# Fitting a minibinder to a Plasmodium leucine-rich repeat protein

How can a small helical protein cover a surface where oily and charged side chains lie side by side? Burying hydrophobic groups is favorable, but burying a charge without a partner is costly. The strands of this Plasmodium leucine-rich repeat protein pose that problem for a 69-residue minibinder.

Target sequence: MNKGFEFFFLHQKDNKEKDNKEKDNKEKDNKEKDNKEKDIMFNIKNGLCDLEKTLDGEGYAYSNLTCRKKGIDFIPKSITRYIHLKYINLSHNNINDLVHLYFLPNIIFLDVSYNMLKEIVELKKEYLKNCIYINLSHNLISHMNNIFLKNLLEFNISYNTINNNNNIKNINFKNKLNNLLDLDISFNPIENLDFHTLMPNLVVLRINDNSTISMDKLNNLNNFKCLQSLFMQNYLYFKDISYKDVKEILLQNSKDIHLLKFNGNRLNKKTDHIEQADVNK

Starting binder: MLFEITKNFVKDYKKDPEEGVKKLLEAIKKAGGDRKAYLRLVLKWAKDFFDDEEDYEKAISLVEELAKQ

Here is the predicted structure of the unmutated complex.
Amino acid sequence: MNKGFEFFFLHQKDNKEKDNKEKDNKEKDNKEKDNKEKDIMFNIKNGLCDLEKTLDGEGYAYSNLTCRKKGIDFIPKSITRYIHLKYINLSHNNINDLVHLYFLPNIIFLDVSYNMLKEIVELKKEYLKNCIYINLSHNLISHMNNIFLKNLLEFNISYNTINNNNNIKNINFKNKLNNLLDLDISFNPIENLDFHTLMPNLVVLRINDNSTISMDKLNNLNNFKCLQSLFMQNYLYFKDISYKDVKEILLQNSKDIHLLKFNGNRLNKKTDHIEQADVNK
Amino acid sequence: MLFEITKNFVKDYKKDPEEGVKKLLEAIKKAGGDRKAYLRLVLKWAKDFFDDEEDYEKAISLVEELAKQ
Repeated sequence: MNKGFEFFFLHQKDNKEKDNKEKDNKEKDNKEKDNKEKDIMFNIKNGLCDLEKTLDGEGYAYSNLTCRKKGIDFIPKSITRYIHLKYINLSHNNINDLVHLYFLPNIIFLDVSYNMLKEIVELKKEYLKNCIYINLSHNLISHMNNIFLKNLLEFNISYNTINNNNNIKNINFKNKLNNLLDLDISFNPIENLDFHTLMPNLVVLRINDNSTISMDKLNNLNNFKCLQSLFMQNYLYFKDISYKDVKEILLQNSKDIHLLKFNGNRLNKKTDHIEQADVNK
Repeated sequence: MLFEITKNFVKDYKKDPEEGVKKLLEAIKKAGGDRKAYLRLVLKWAKDFFDDEEDYEKAISLVEELAKQ
């Protein structure tokens, strides 16, 4: 087996054609689900790679599962046997429930982007406890409630339907994400920046294609004390504003922090020289 | 720390691609965390500093090649 050190194939994405399937006989559904489970496990076994020595030293086990674009509708319970998996890519499938992955104790990387997830709820303290990277982008997620995740460095929840207005709290974590450095919430109807207390050490924030945060809420950028890079490409309220004026607005709304980049470009050249050394401490 | 590693990598790579990648891998190792996760994040951040996608893809390929060592 090739022990590829792949960077999760960011350069290979694909659109799915629409499919029109329906089936609804209850008895035939049970038989079809059993056959689907066998097909799913065949694809999963073919996606296992990267043999590593087990923690007890008694053998070798696969540490990587890559199983993209296989039409997987659900994750079989039998996947819980692969306790040594660290890196899982199940992107571009039809998965709507992650519960069986929660029993895998050693997951560090999880990519379930381009699936059919509608919510993430009741993620207990022991679930995904070692996970550093989670990609939930391009799902149907509307809320994330009662979540424990403490070791996360990078979190991608872009292209979902998450709304955090004051009347409905759709994001509720049981712990602060103290290690989180990079958050992508682009393409969500996020209405405010009030989640800063949850992510005190965030360095990069991506909120591209936002039309729901009003400009009077931008001063809350000052609450992200470690923020250095902001992405708000195609922000509705900057649409008819010159880039010079956008820079002034951002500087005015980030006076308490060292915001260095906007959309990948250096933001304030007249102060760049002074503040470079103090940010990494 | 990882953001500073990112800026240094881009400068070092533009001067000497192989030496730049070797310095990156050593800096990631010295950082003391999960090397694969840190490397992935640094490379993601570095993308903004490359002028075109082809140069970035070449850098990624070289990183992958040298990281197998």

All structures and binding outcomes here are computed rather than measured. Each mutant carries swaps in the binder and is compared with the baseline, the best design so far.

## 1. R40K and L62Y

Binder Arg40, on helix 3, lies against target Phe109 and Tyr133 and hydrogen-bonds to the latter. Leu62, on helix 4, has no lasting target contact. What do R40K and L62Y do?

Prediction: Computed affinity is about the same, and the baseline stays. Lys40 keeps only target Phe109, and Tyr62 finds no partner. As the binder shifts, its Lys44 loses a salt bridge to target Asp182, its Asp34 gains one to target Lys86, and its Leu41 meets target Ile132. Gains and losses may cancel.

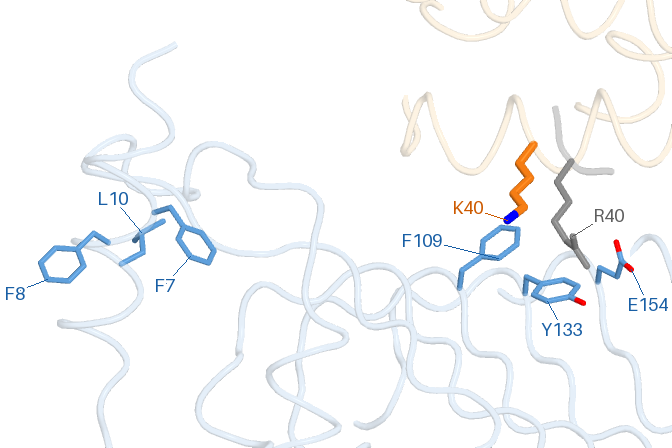
R40K near target Phe109 and Tyr133, with the old side chain gray, the new one orange and target residues blue. These views use one predicted model apiece and draw its polar contacts as dashes; some don't hold up in repeat predictions, and the text doesn't count them.

## 2. W45K and E64V

Binder Trp45, on helix 3, covers target Leu181, Asp182 and Val204, with a hydrogen bond to Asp182. Glu64, on helix 4, has no regular partner. How does a mutant with W45K and E64V fare?

Prediction: Predicted affinity is far lower, and both swaps are dropped. No reliable bound arrangement emerges. The likelier cause is losing tryptophan's broad ring, which a slender lysine cannot replace.

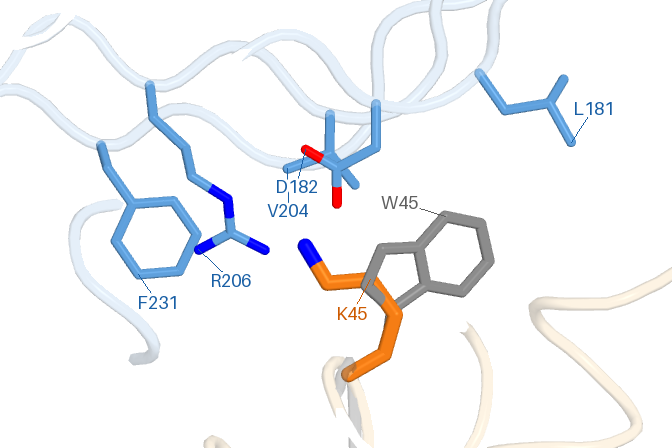
W45K laid onto the baseline's pose, beside target Leu181, Asp182 and Val204.

## 3. A37W and E64V

Binder Ala37, on helix 3, sits against target Ile132, while binder Glu64 makes no consistent contact. What follows from A37W with E64V?

Prediction: This mutant has much lower expected affinity and cannot be placed with confidence, so the baseline holds. Tryptophan may be too large for alanine's space, although E64V, shared with mutant 2, cannot be cleared of blame.

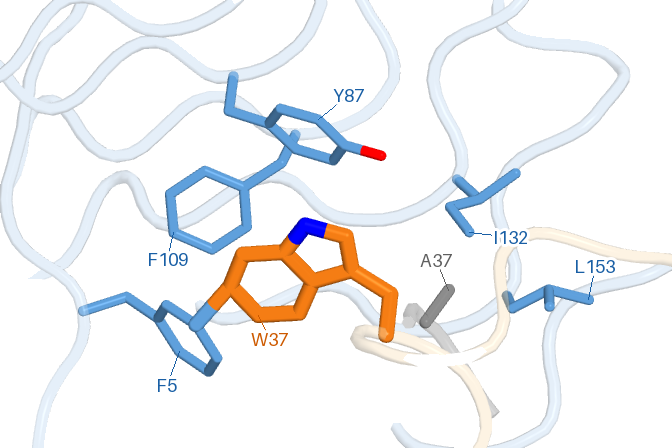
A37W among target Tyr87, Phe109 and Ile132.

## 4. L2P and Y38H

Binder Leu2, on helix 1, grazes target Leu181, and binder Tyr38, on helix 3, rests on target Leu153. Where do L2P and Y38H leave the design?

Prediction: Modelled affinity ends up far lower, and neither swap is kept. There is no trustworthy complex to explain why. Proline could disturb the start of helix 1, or histidine could sit poorly beside target Leu153.

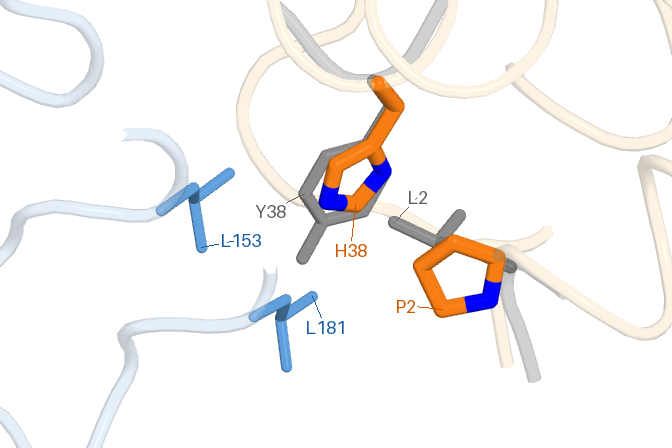
L2P and Y38H laid onto the baseline's pose, with target Leu153 and Leu181.

## 5. Y38N and R40F

Binder Tyr38 contacts target Leu153, while binder Arg40 contacts target Phe109 and hydrogen-bonds to target Tyr133. What happens when helix 3 takes Y38N and R40F?

Prediction: Predicted affinity is higher, and this mutant becomes the baseline. Phe40 nestles among target Phe5, Phe9, Phe109 and Tyr133, while Asn38 only brushes target Ile132. In the shifted pose, binder Leu41 reaches target Ile132 and Tyr133, and binder Trp45 hydrogen-bonds to target Glu154. Binder Lys44 loses its salt bridge to target Asp182. A phenyl ring plausibly suits this aromatic patch better than a charge does, but neither swap is tested alone.

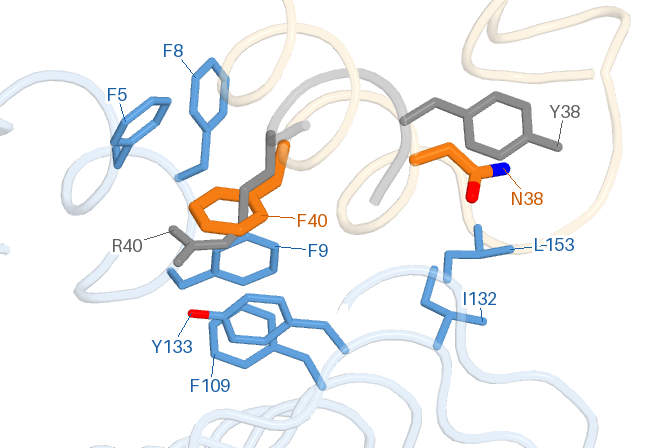
R40F and Y38N with target Phe5, Phe9, Phe109, Ile132 and Tyr133.

## 6. A37F and N38Y

On helix 3, binder Ala37 leans on target Ile132, which binder Asn38 just reaches. What is the effect of A37F and N38Y?

Prediction: The pair gives far lower computed affinity and no dependable pose, and is set aside. Tyr38 is compatible with the starting complex, so suspicion falls on Phe37. As in mutant 3, a large ring there may hold the helix off the target.

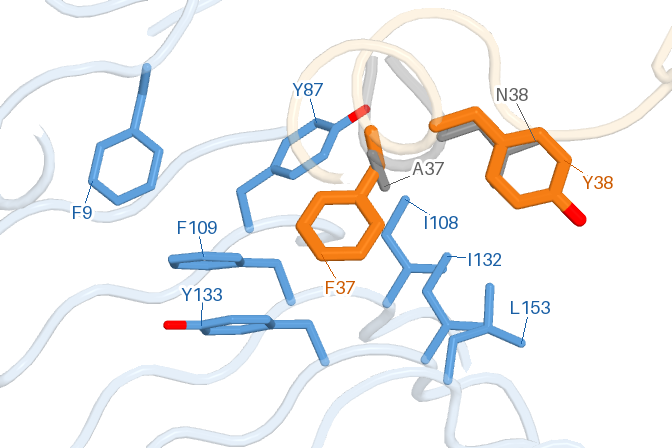
A37F and N38Y near target Phe109, Ile132 and Leu153.

## 7. D51N and I60F

Binder Asp51, in a loop, has no persistent target contact, and Ile60, on helix 4, skims target Gly4. Do D51N and I60F matter?

Prediction: Expected affinity is essentially unchanged, as is the choice of baseline. Phe60 settles against target Gly4, and Asn51 remains unengaged. A peripheral contact with glycine probably buries too little surface to count.

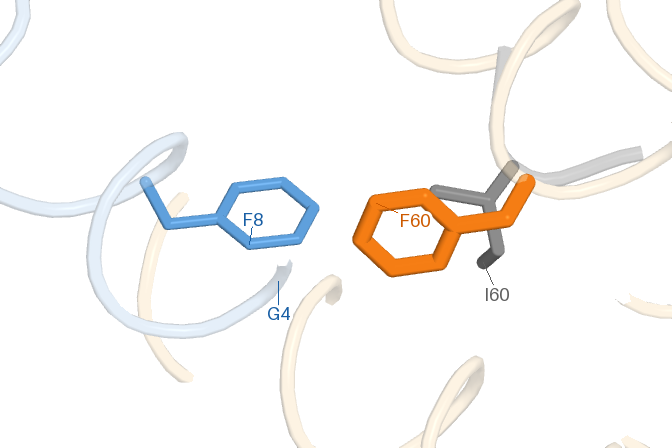
I60F beside target Gly4 and Phe8.

## 8. D34M and L39D

Binder Asp34, in a loop, touches target Tyr87 and Ile108 and hydrogen-bonds to the tyrosine. Leu39, on helix 3, meets target Phe8. How does the design respond to D34M and L39D?

Prediction: Affinity is predicted to be far lower, and the swaps are discarded. The binder's placement is uncertain. Methionine probably forfeits the hydrogen bond, while aspartate puts a charge in a hydrophobic spot, and either could be responsible.

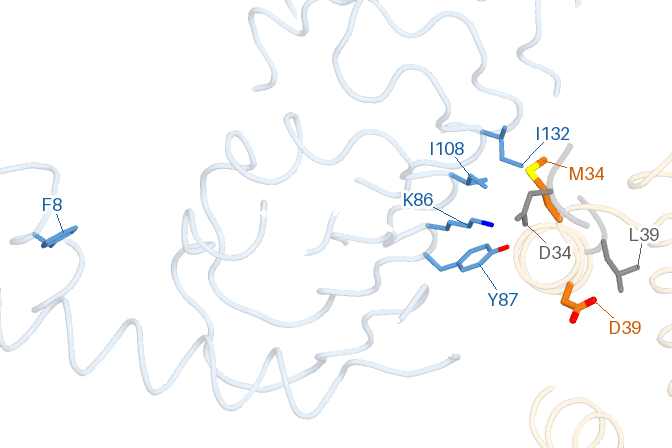
D34M and L39D with target Phe8, Tyr87 and Ile108.

## 9. L41A and E53F

Binder Leu41, on helix 3, fits among target Ile132, Tyr133, Leu153 and Glu154. Glu53, on helix 4, has no stable target partner. What comes of L41A with E53F?

Prediction: Much lower modelled affinity leaves the baseline in place, and no convincing complex forms. Alanine likely leaves a hollow at the center of the interface, though Phe53 may also contribute.

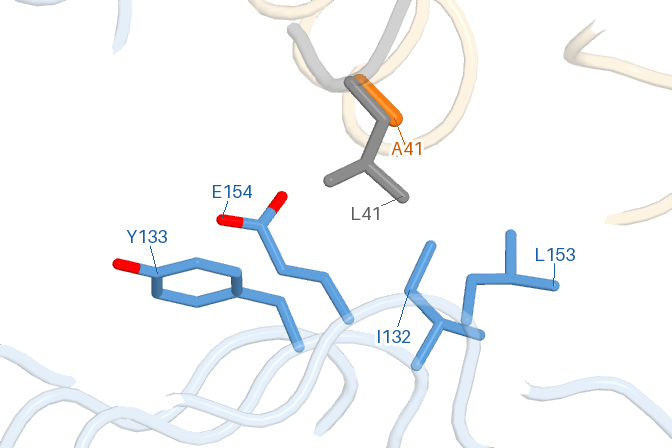
L41A among target Ile132, Tyr133, Leu153 and Glu154.

## 10. F3V and K7Q

On helix 1, binder Phe3 lies over target Val203 and Val204, and binder Lys7 lightly contacts target Gln228. How do F3V and K7Q compare?

Prediction: Computed affinity is lower, so neither is carried forward. Val3 touches target Leu181 in place of the valines, and Gln7 hydrogen-bonds to target Gln228. That bond apparently does not repay the loss of the ring.

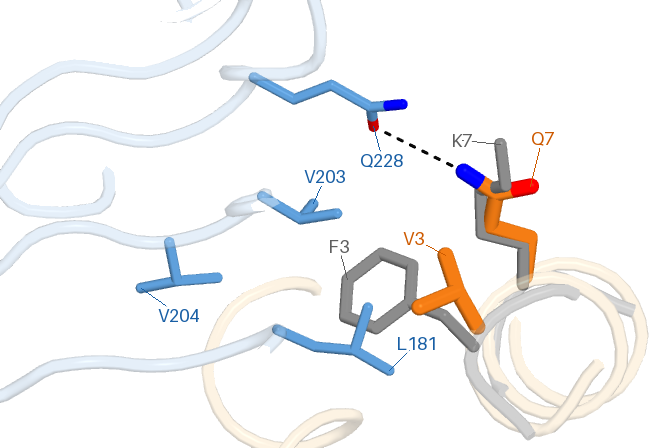
F3V and K7Q near target Leu181, Val203, Val204 and Gln228.

## 11. V63I and E64D

On helix 4, binder Val63 makes no sustained target contact, while binder Glu64 now rests against target Phe7. What do V63I and E64D bring?

Prediction: The baseline remains, with predicted affinity about level. Neither new side chain holds a target contact, which suggests that touching target Phe7 is worth little.

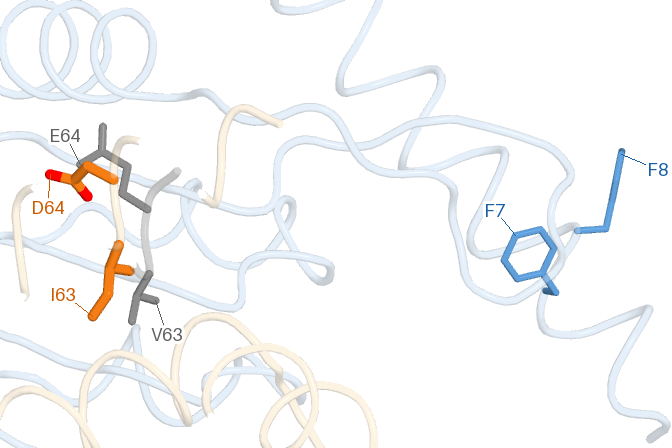
E64D and V63I with target Phe7 and Phe8.

## 12. F3Y and D51E

Binder Phe3 covers target Val203 and Val204, and the binder's loop residue Asp51 has no fixed partner. What is the result of F3Y and D51E?

Prediction: Higher predicted affinity makes this the new baseline. The pose shifts, yet Tyr3 covers the same valines and Glu51 gains no partner. These contacts do not explain the improvement or show which swap supplies it.

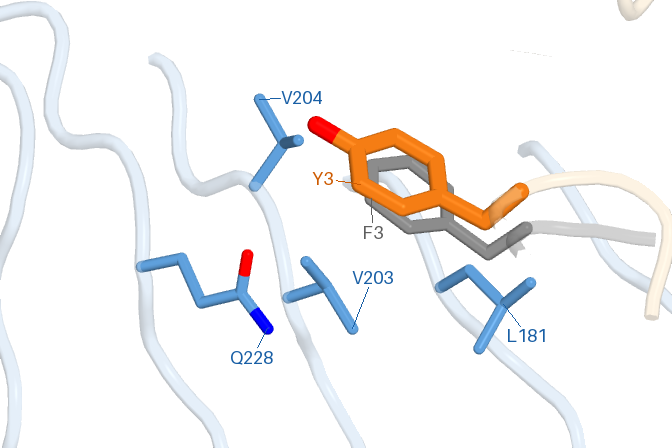
F3Y beside target Val203 and Val204.

## 13. Y3R and F40L

Binder Tyr3 sits on target Val203 and Val204, and binder Phe40 on target Phe109 and Tyr133. What happens with Y3R and F40L?

Prediction: Expected affinity is far lower, and the baseline stands. Arg3 retains only target Val203, and Leu40 only target Phe109. The binder moves, its Lys7 losing a hydrogen bond to target Gln228 and its Trp45 losing both packing and a hydrogen bond with target Asp182. One or both rings probably help seat the wider interface.

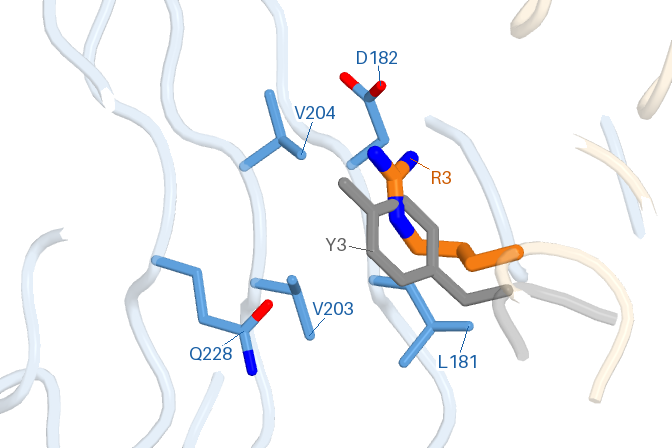
Y3R near target Asp182, Val203, Val204 and Gln228.

## 14. D34P and K36R

Binder Asp34 hydrogen-bonds to target Tyr87 and touches target Ile108. Binder Lys36, on helix 3, lies along that tyrosine and forms a salt bridge with target Asp50. How do D34P and K36R fare?

Prediction: The mutant is rejected, with far lower modelled affinity and no well-defined pose. Arginine preserves the positive charge, so proline is the likelier cause: it removes a hydrogen-bonding side chain and constrains the loop.

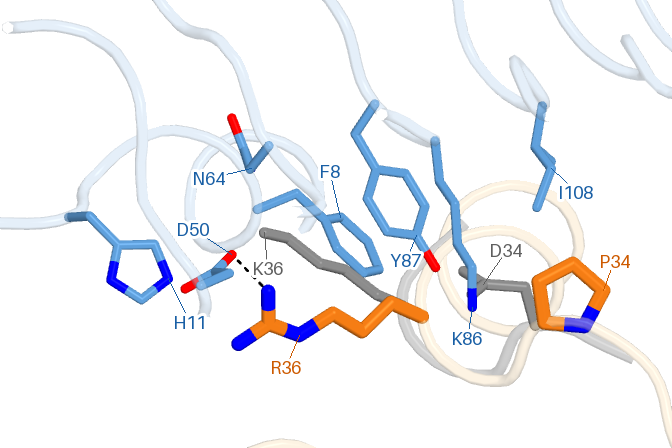
D34P and K36R with target Asp50, Tyr87 and Ile108.

## What this target wants

The best design is mutant 12, which carries F3Y, Y38N, R40F and D51E. Its interface is confidently modelled, and its predicted affinity is far higher than that of the start.

Final binder: MLYEITKNFVKDYKKDPEEGVKKLLEAIKKAGGDRKANLFLVLKWAKDFFEDEEDYEKAISLVEELAKQ

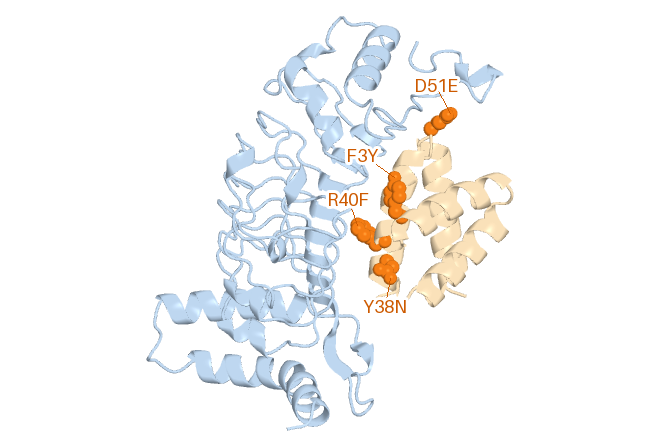
The final complex, with the target pale blue, the binder pale orange and side chains that differ from the start as orange spheres.

The predictions favor an interface carried by the binder's helix 3: aromatic Phe40 against target Phe109 and Tyr133, small Ala37 against target Ile132, and hydrophobic Leu41 filling the space by target Ile132 and Leu153. Binder Trp45 suits the mixed chemistry, covering target Leu153 and Leu181 while hydrogen-bonding to target Glu154 and Asp182. On helix 1, they favor an aromatic ring at position 3 over target Val203 and Val204.

Polar partners surround this core in the model. Binder Asp34 and Lys7 hydrogen-bond to target Tyr87 and Gln228, respectively. Binder Lys36, Lys44 and Asp48 form salt bridges with target Asp50, Glu154 and Arg206, in that order.

Because the swaps come in pairs, rules for single positions remain inferences. With that caution, the predictions favor binders that avoid bulk at 37, a shortened side chain at 41, a negative charge at 39, loss of the hydrogen bond at 34, and loss of the rings at 3, 40 and 45.